The target was an antibiotic biosynthesis monooxygenase from Sphingomonadaceae, or possibly one domain of it.

Target sequence: MSIFGEATRNRQRREMMIAVIAKLTAKPGHEDELGAALTDGAAKVLAGEPGCLLYRVARSRSDTGVYTLMEIYASQAALDAHPNAPHFEEIRTALSAHLGAAPEVEFLDALN

Starting sequence of the 63-residue minibinder: MSEEERRRALRDLAYDLAYLYAFLSDILKRIADGEASEEDRRLAREIYEAMRRRFEKTMRKLE

The target's site included helical residues between Gln76 and Ala97, a loop from Leu99 to Pro103, strand residues from Glu104 to Asp109, and another loop bearing Lys27, Pro28 and His30. The binder faced it with two helices. However plausible they sound, all structures and binding effects here were computed, not measured. Each candidate carried swaps in the binder and was compared with the working design, the best one up to that point.

Phe23→Trp, in helix 1, was expected to weaken binding. The phenylalanine had rested against target Arg92, Leu95, Ser96, Leu99 and Pro103. Tryptophan lost the first two, and binder Glu46 let go of target Ala101 and Ala102, suggesting that the larger ring fitted poorly.

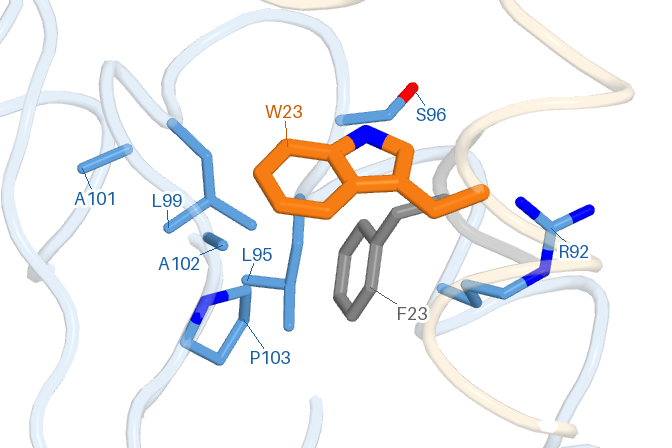
Phe23→Trp near target Arg92, Leu95, Leu99 and Pro103, with the old side chain gray, the new one orange and target residues blue. Only one of the repeated predictions is pictured each time, with dashes for its possible hydrogen bonds; the text follows the consensus of the predictions, so the two can differ.

After Asp12→Pro in helix 1, with Asp40→Pro and Arg54→Asp in helix 2, the modelled interface was far less stable. Position 40 lost its salt bridge to target Lys27, and position 54 its hydrogen bond to the target's Pro103 backbone. Proline lacks the backbone hydrogen that a helix relies on, so both helices may also have suffered.

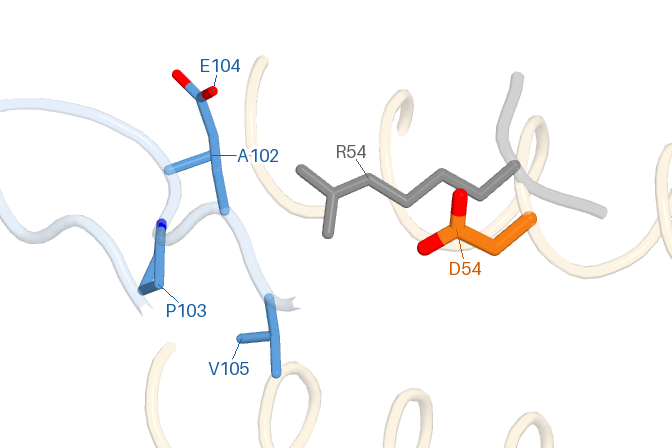
Arg54→Asp beside target Ala102, Pro103, Glu104 and Val105.

The candidate with Phe23→Gln, Glu46→Leu and Ile47→Lys was predicted to lose much of its affinity. The binder adopted a different pose, with Gln23 against target Phe107, while helix 2 positions 46 and 47 left target Ala101 and Ala102. Putting polar groups in place of two hydrophobic contacts may have unseated it.

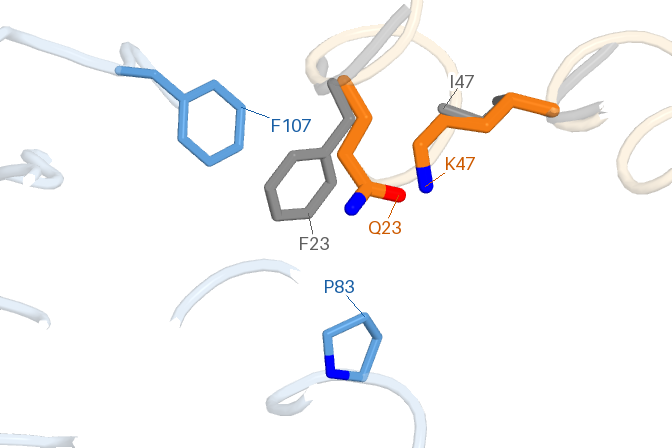
Phe23→Gln and Ile47→Lys with target Pro83 and Phe107, the earlier binder overlaid on the candidate's pose.

Together, Asp12→Ile, Asp26→Glu and Ala50→Ile pushed predicted binding sharply downward. In helix 1, Ile12 lost target Phe107, and the longer Glu26 gave up a salt bridge to target Arg92 while approaching target Glu89, a like charge. Ile50, in helix 2, only grazed the target, as alanine had.

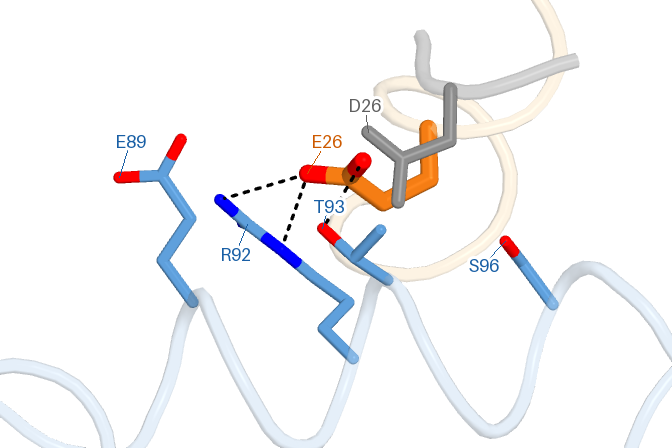
Asp26→Glu among target Glu89, Arg92, Thr93 and Ser96.

Asp16→Ala in helix 1, with Arg42→Glu and Leu43→Met in helix 2, was expected to weaken binding greatly. Arg42 had donated a hydrogen bond to the target's Gly100 backbone, which glutamate could not do. Met43 traded target Leu99 for Gly100, while position 16 stayed marginal.

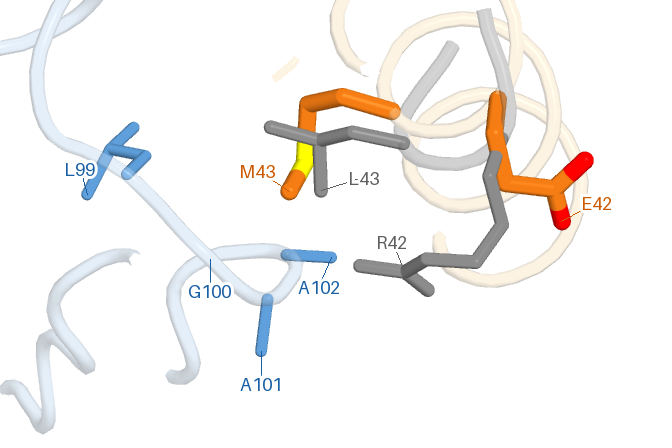
Leu43→Met and Arg42→Glu along target Leu99 to Ala102.

The computed interface was less stable after Tyr21→Gly, Phe23→Val and Glu46→Ala. Val23 retained only target Ser96, and Ala46 lost the hydrogen bond to the target's Ala102 backbone. Tyr21 had made no lasting target contact, but a flexible glycine there may have loosened helix 1.

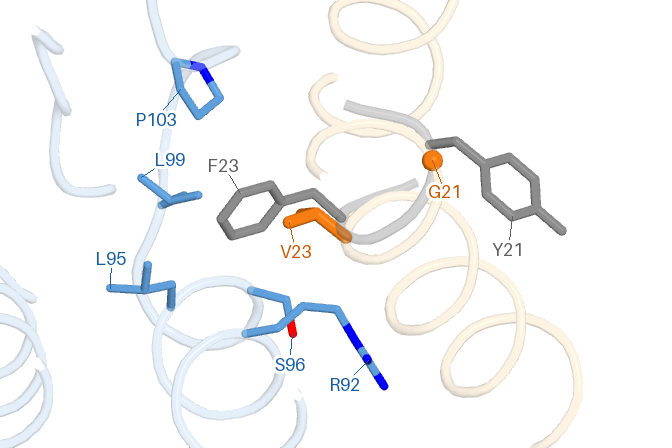
Phe23→Val and Tyr21→Gly, with target Arg92, Leu95, Ser96, Leu99 and Pro103.

The candidate with Arg8→Lys, Ala22→Gly and Phe23→Val, all in helix 1, was predicted to gain affinity and became the working design. Lys8 formed a salt bridge with target Asp109, which arginine had only brushed. Gly22 largely released target Arg92, which binder Tyr19 now contacted, and Val23 sat against target Arg92 and Leu99. The same valine had just appeared in a poorer candidate, so its value probably depended on the accompanying swaps.

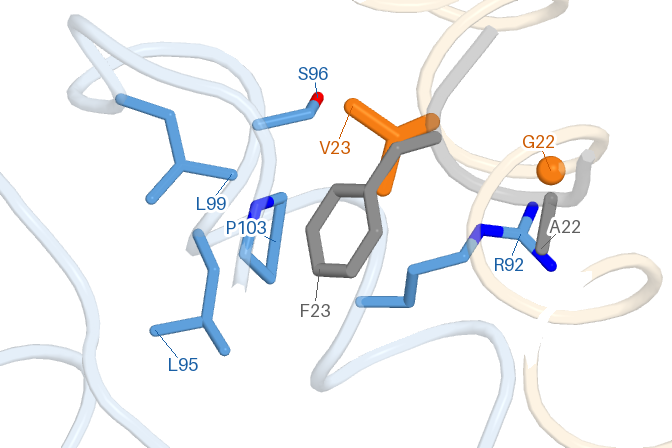
Phe23→Val and Ala22→Gly near target Arg92, Leu95, Ser96, Leu99 and Pro103.

Arg11→Asn, Asp12→Ile and Asp26→Gln, also in helix 1, drove predicted binding far down. No reliable pose emerged, so new contacts could not be read. The old side chains had supplied salt bridges to target Asp80 and Arg92, plus contact with target Phe107.

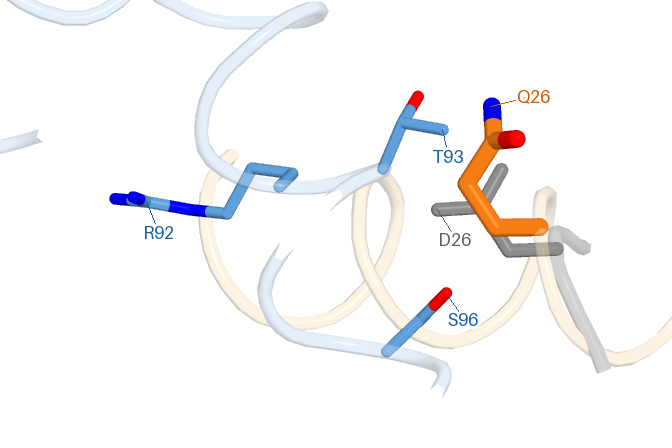
Asp26→Gln with target Arg92, Thr93 and Ser96.

Arg11→Asn alone was expected to leave binding about as it was, and was not kept. The salt bridge to target Asp80 vanished with nothing to replace it. That pairing therefore seemed dispensable, which pointed to positions 12 and 26, or the combination, as the previous candidate's problem.

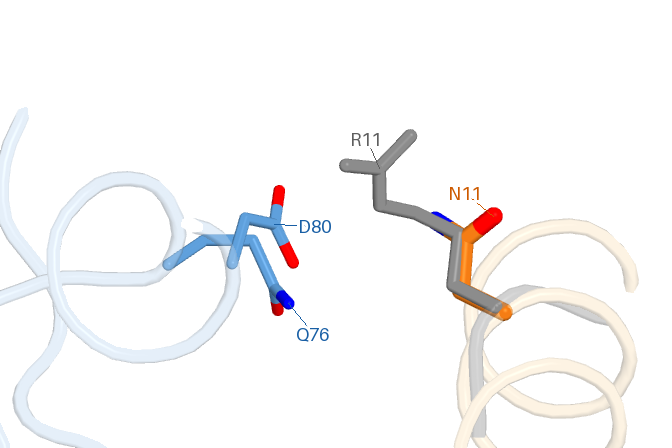
Arg11→Asn beside target Gln76 and Asp80.

With Ser37→Asp, in the loop between the binder's helices, the modelled interface was more stable, and the swap was carried forward. Serine had hardly reached target Lys27, whereas aspartate formed a salt bridge with it. Binder Glu39 also settled against that lysine, and Arg30 against target Ala97. As the only swap, the added acid could be credited, probably for complementing the lysine's charge.

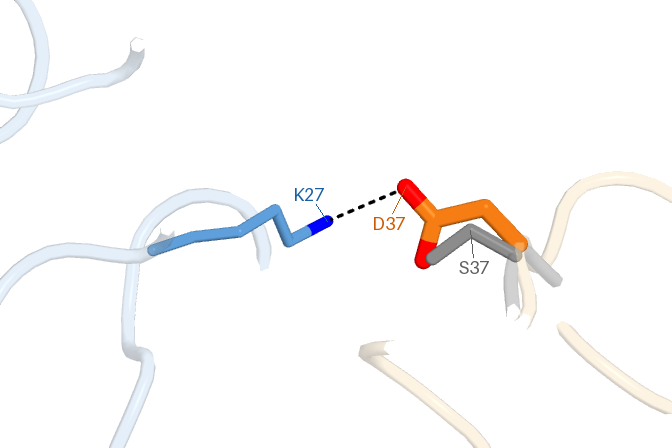
Ser37→Asp beside target Lys27.

The candidate with Asp12→Asn, Gly22→Asp and Arg54→Ser was predicted to lose a great deal of affinity. Asp22 gained a salt bridge to target Arg92, and Asn12 still touched target Phe107. However, Ser54 lost the bond to the target's Pro103 backbone, and binder Val23 slipped off target Leu99. A new salt bridge was no guarantee of a better design.

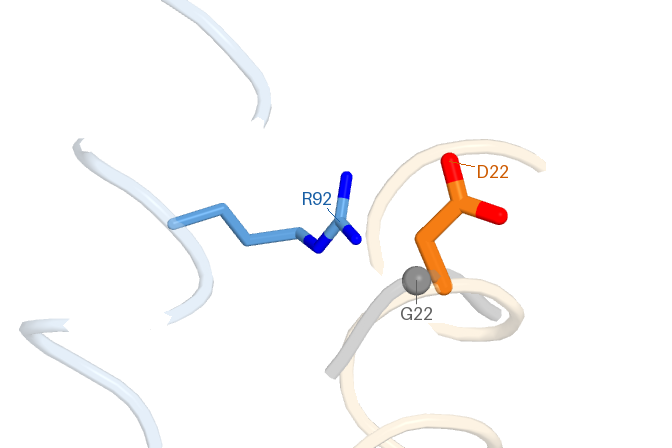
Gly22→Asp beside target Arg92.

Leu20→Ala, Val23→Ile and Arg42→Gln sent computed binding steeply downward. Ile23 added contact with target Pro103, but Ala20, in helix 1, lost leucine's light touch on the same loop. Gln42 also dropped the bond to the target's Gly100 backbone, perhaps for lack of arginine's reach.

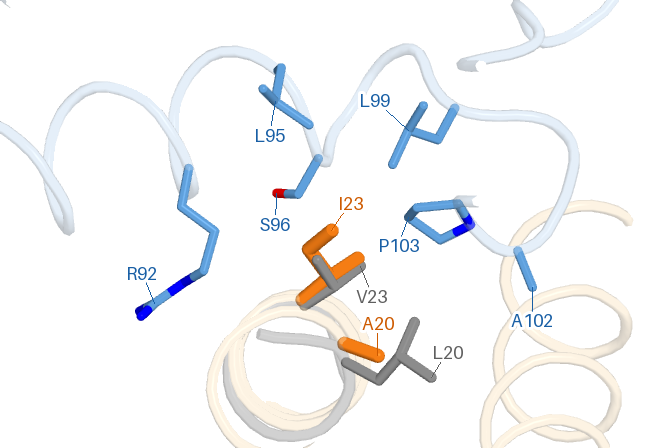
Val23→Ile and Leu20→Ala, with target Arg92, Leu99, Ala102 and Pro103.

Leu20→Phe, Glu39→Leu and Arg54→Met were expected to weaken binding severely. Phe20 pressed on target Pro103 and the pose shifted. Leu39, in helix 2, kept target Pro28 but lost Lys27. Neither Met54 nor the unchanged Arg42 bonded to the target backbone, so helix 2 had apparently lost two anchors.

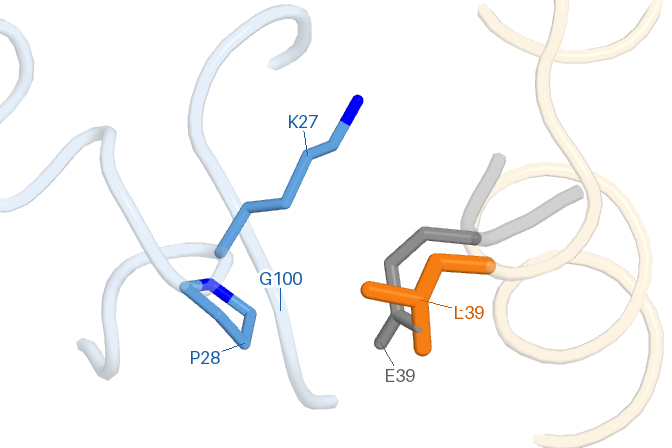
Glu39→Leu near target Lys27, Pro28 and Gly100.

The predicted interface was much less stable after Arg11→Tyr, Gly22→Gln and Val23→Trp. Tyr11 exchanged the salt bridge for contact with target Gln76, and Gln22 engaged target Arg92. Trp23 again lacked contact with that arginine, and binder Asp26 lost target Thr93. Added bulk in the middle of helix 1 may have disturbed its fit.

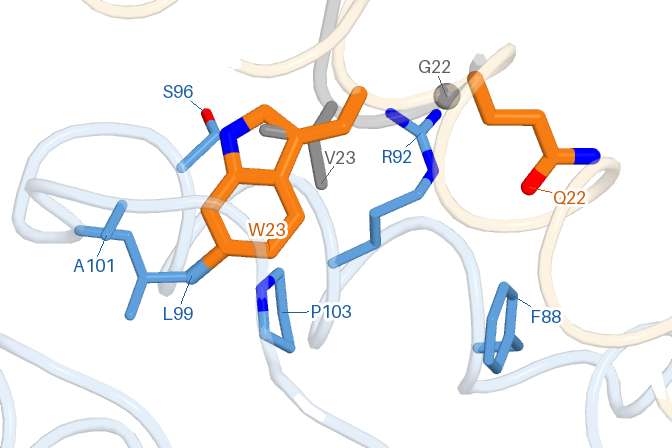
Val23→Trp and Gly22→Gln among target Phe88, Arg92, Ser96, Leu99 and Pro103.

The candidate with Asp12→Asn, Asp16→Ser and Arg30→Trp was predicted to lose affinity heavily. Asn12 kept target Phe107, but Ser16 lost target Val105. Late in helix 1, Trp30 lay against target Ser96 and Ala97 without arginine's hydrogen bonds to the serine. These losses could not be weighed separately.

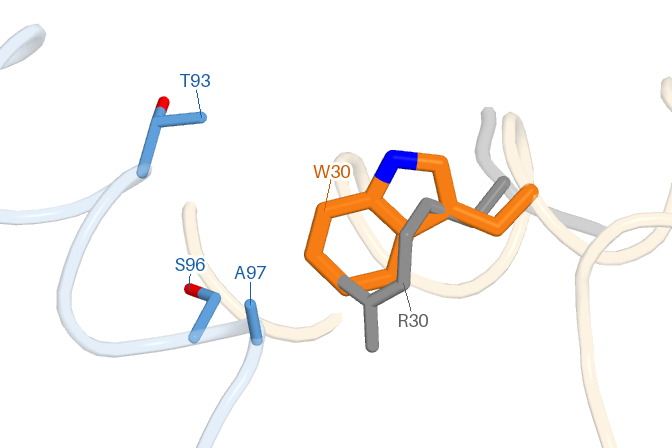
Arg30→Trp beside target Thr93, Ser96 and Ala97.

Arg11→Leu, Tyr15→Phe and Val23→Lys pushed modelled binding far downward, leaving no trustworthy pose. Tyr15, in helix 1, had lain against target Leu79, Pro83 and Phe107, and the swap removed only its hydroxyl. A likelier culprit, though not an isolated one, was lysine's positive charge where valine had met target Arg92 and Leu99.

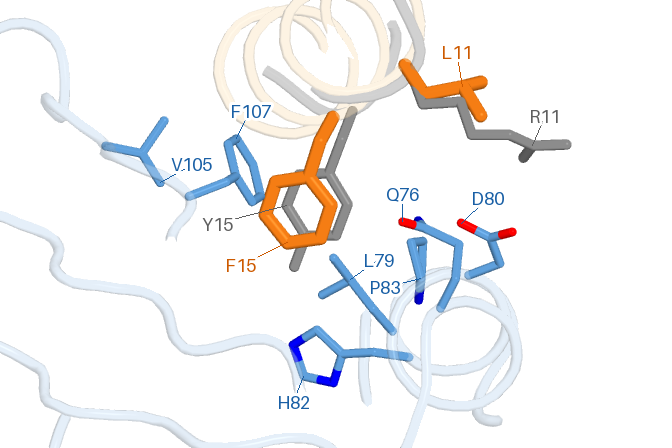
Tyr15→Phe and Arg11→Leu overlaid on the working design's pose, near target Gln76, Leu79, Asp80, Pro83 and Phe107.

Glu39→Ile was expected to leave binding roughly unchanged, and was not adopted. Isoleucine kept target Lys27 but lost Pro28, and small gains and losses elsewhere appeared to balance. This position evidently did not need a charge.

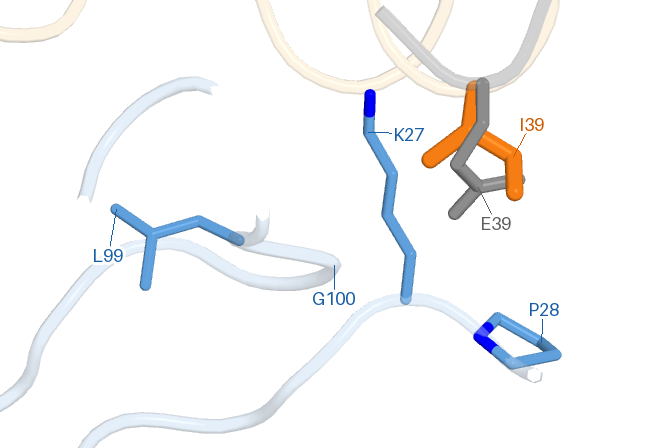
Glu39→Ile near target Lys27, Pro28, Leu99 and Gly100.

After Arg30→Met, Asp37→Glu and Leu43→Val, the computed interface was more stable, and all three entered the working design. The longer Glu37 kept the salt bridge to target Lys27 and added a hydrogen bond to target His30. Met30 retained target Ala97 but gave up the bonds to target Ser96, which binder Asp26 now hydrogen-bonded. Val43 held target Leu99 and traded Ala101 for Gly100. No single swap could claim the gain.

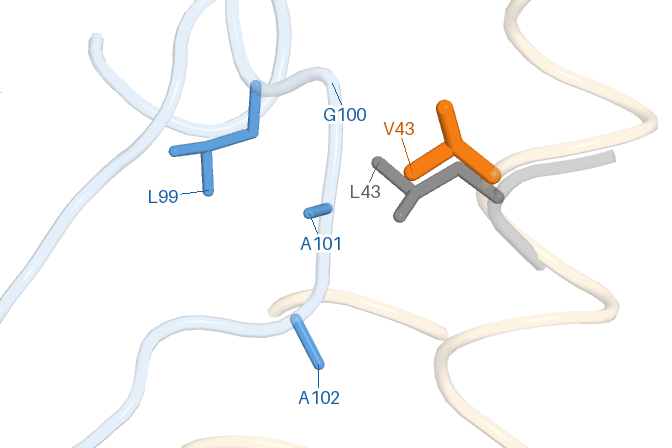
Leu43→Val along target Leu99 to Ala102.

The candidate with Asp12→Glu, Val43→Tyr and Glu46→Leu was predicted to lose affinity by a wide margin. Glu12 still touched target Phe107, but Tyr43 left target Leu99 for Lys27, and Leu46 lost target Ala101. Several helix 1 contacts disappeared too, hinting that the large ring had disturbed the binder's seating.

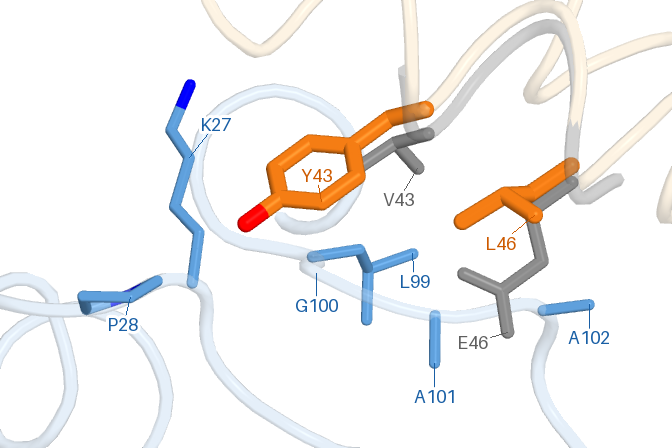
Val43→Tyr and Glu46→Leu, with target Lys27, Pro28 and Leu99 to Ala102.

The best design overall thus carried Arg8→Lys, Ala22→Gly, Phe23→Val, Arg30→Met, Ser37→Glu (by way of aspartate) and Leu43→Val. It was predicted to bind far better than the start, with a confidently modelled interface.

Final sequence: MSEEERRKALRDLAYDLAYLYGVLSDILKMIADGEAEEEDRRVAREIYEAMRRRFEKTMRKLE

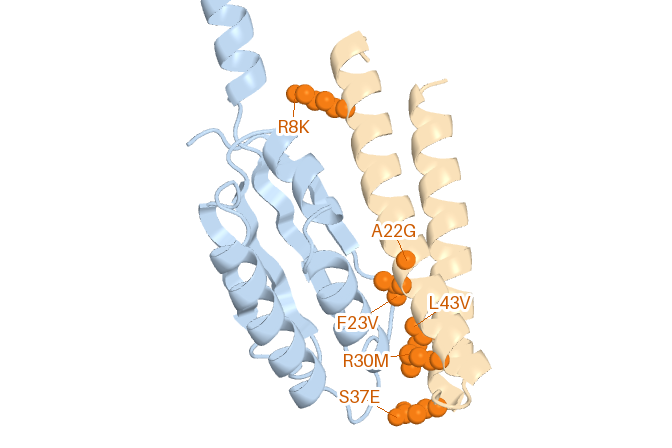
The final complex, with the target pale blue, the binder pale orange and side chains that differ from the start as orange spheres.

For this target, the predictions favored hydrophobic contact bordered by matched charges. On helix 1, that meant aromatic Tyr15 against target Leu79, Pro83 and Phe107, Tyr19 against target Phe88 and Arg92, and a compact valine at 23 against target Leu99. The short acid Asp26 suited target Arg92, Thr93 and Ser96, while Lys8 paired with target Asp109 and Met30 covered target Ala97. The clearest single gain came from an acid at loop position 37, facing target Lys27 along with binder Asp40.

On helix 2, the predictions favored aliphatic residues at 43 and 47 against the target's Leu99 to Ala102 stretch, and long hydrogen-bond donors, Arg42 and Arg54, reaching the target backbone. Positions 11 and 39 each tolerated an uncharged replacement. Tryptophan at 23 was disfavored even on its own. Helical prolines, lysine at 23, tyrosine at 43, and replacements of binder Asp12, Asp16, Leu20, Asp26, Arg42, Glu46 or Arg54 also appeared only in poorer candidates, though always alongside other swaps, so the case for avoiding each was less certain.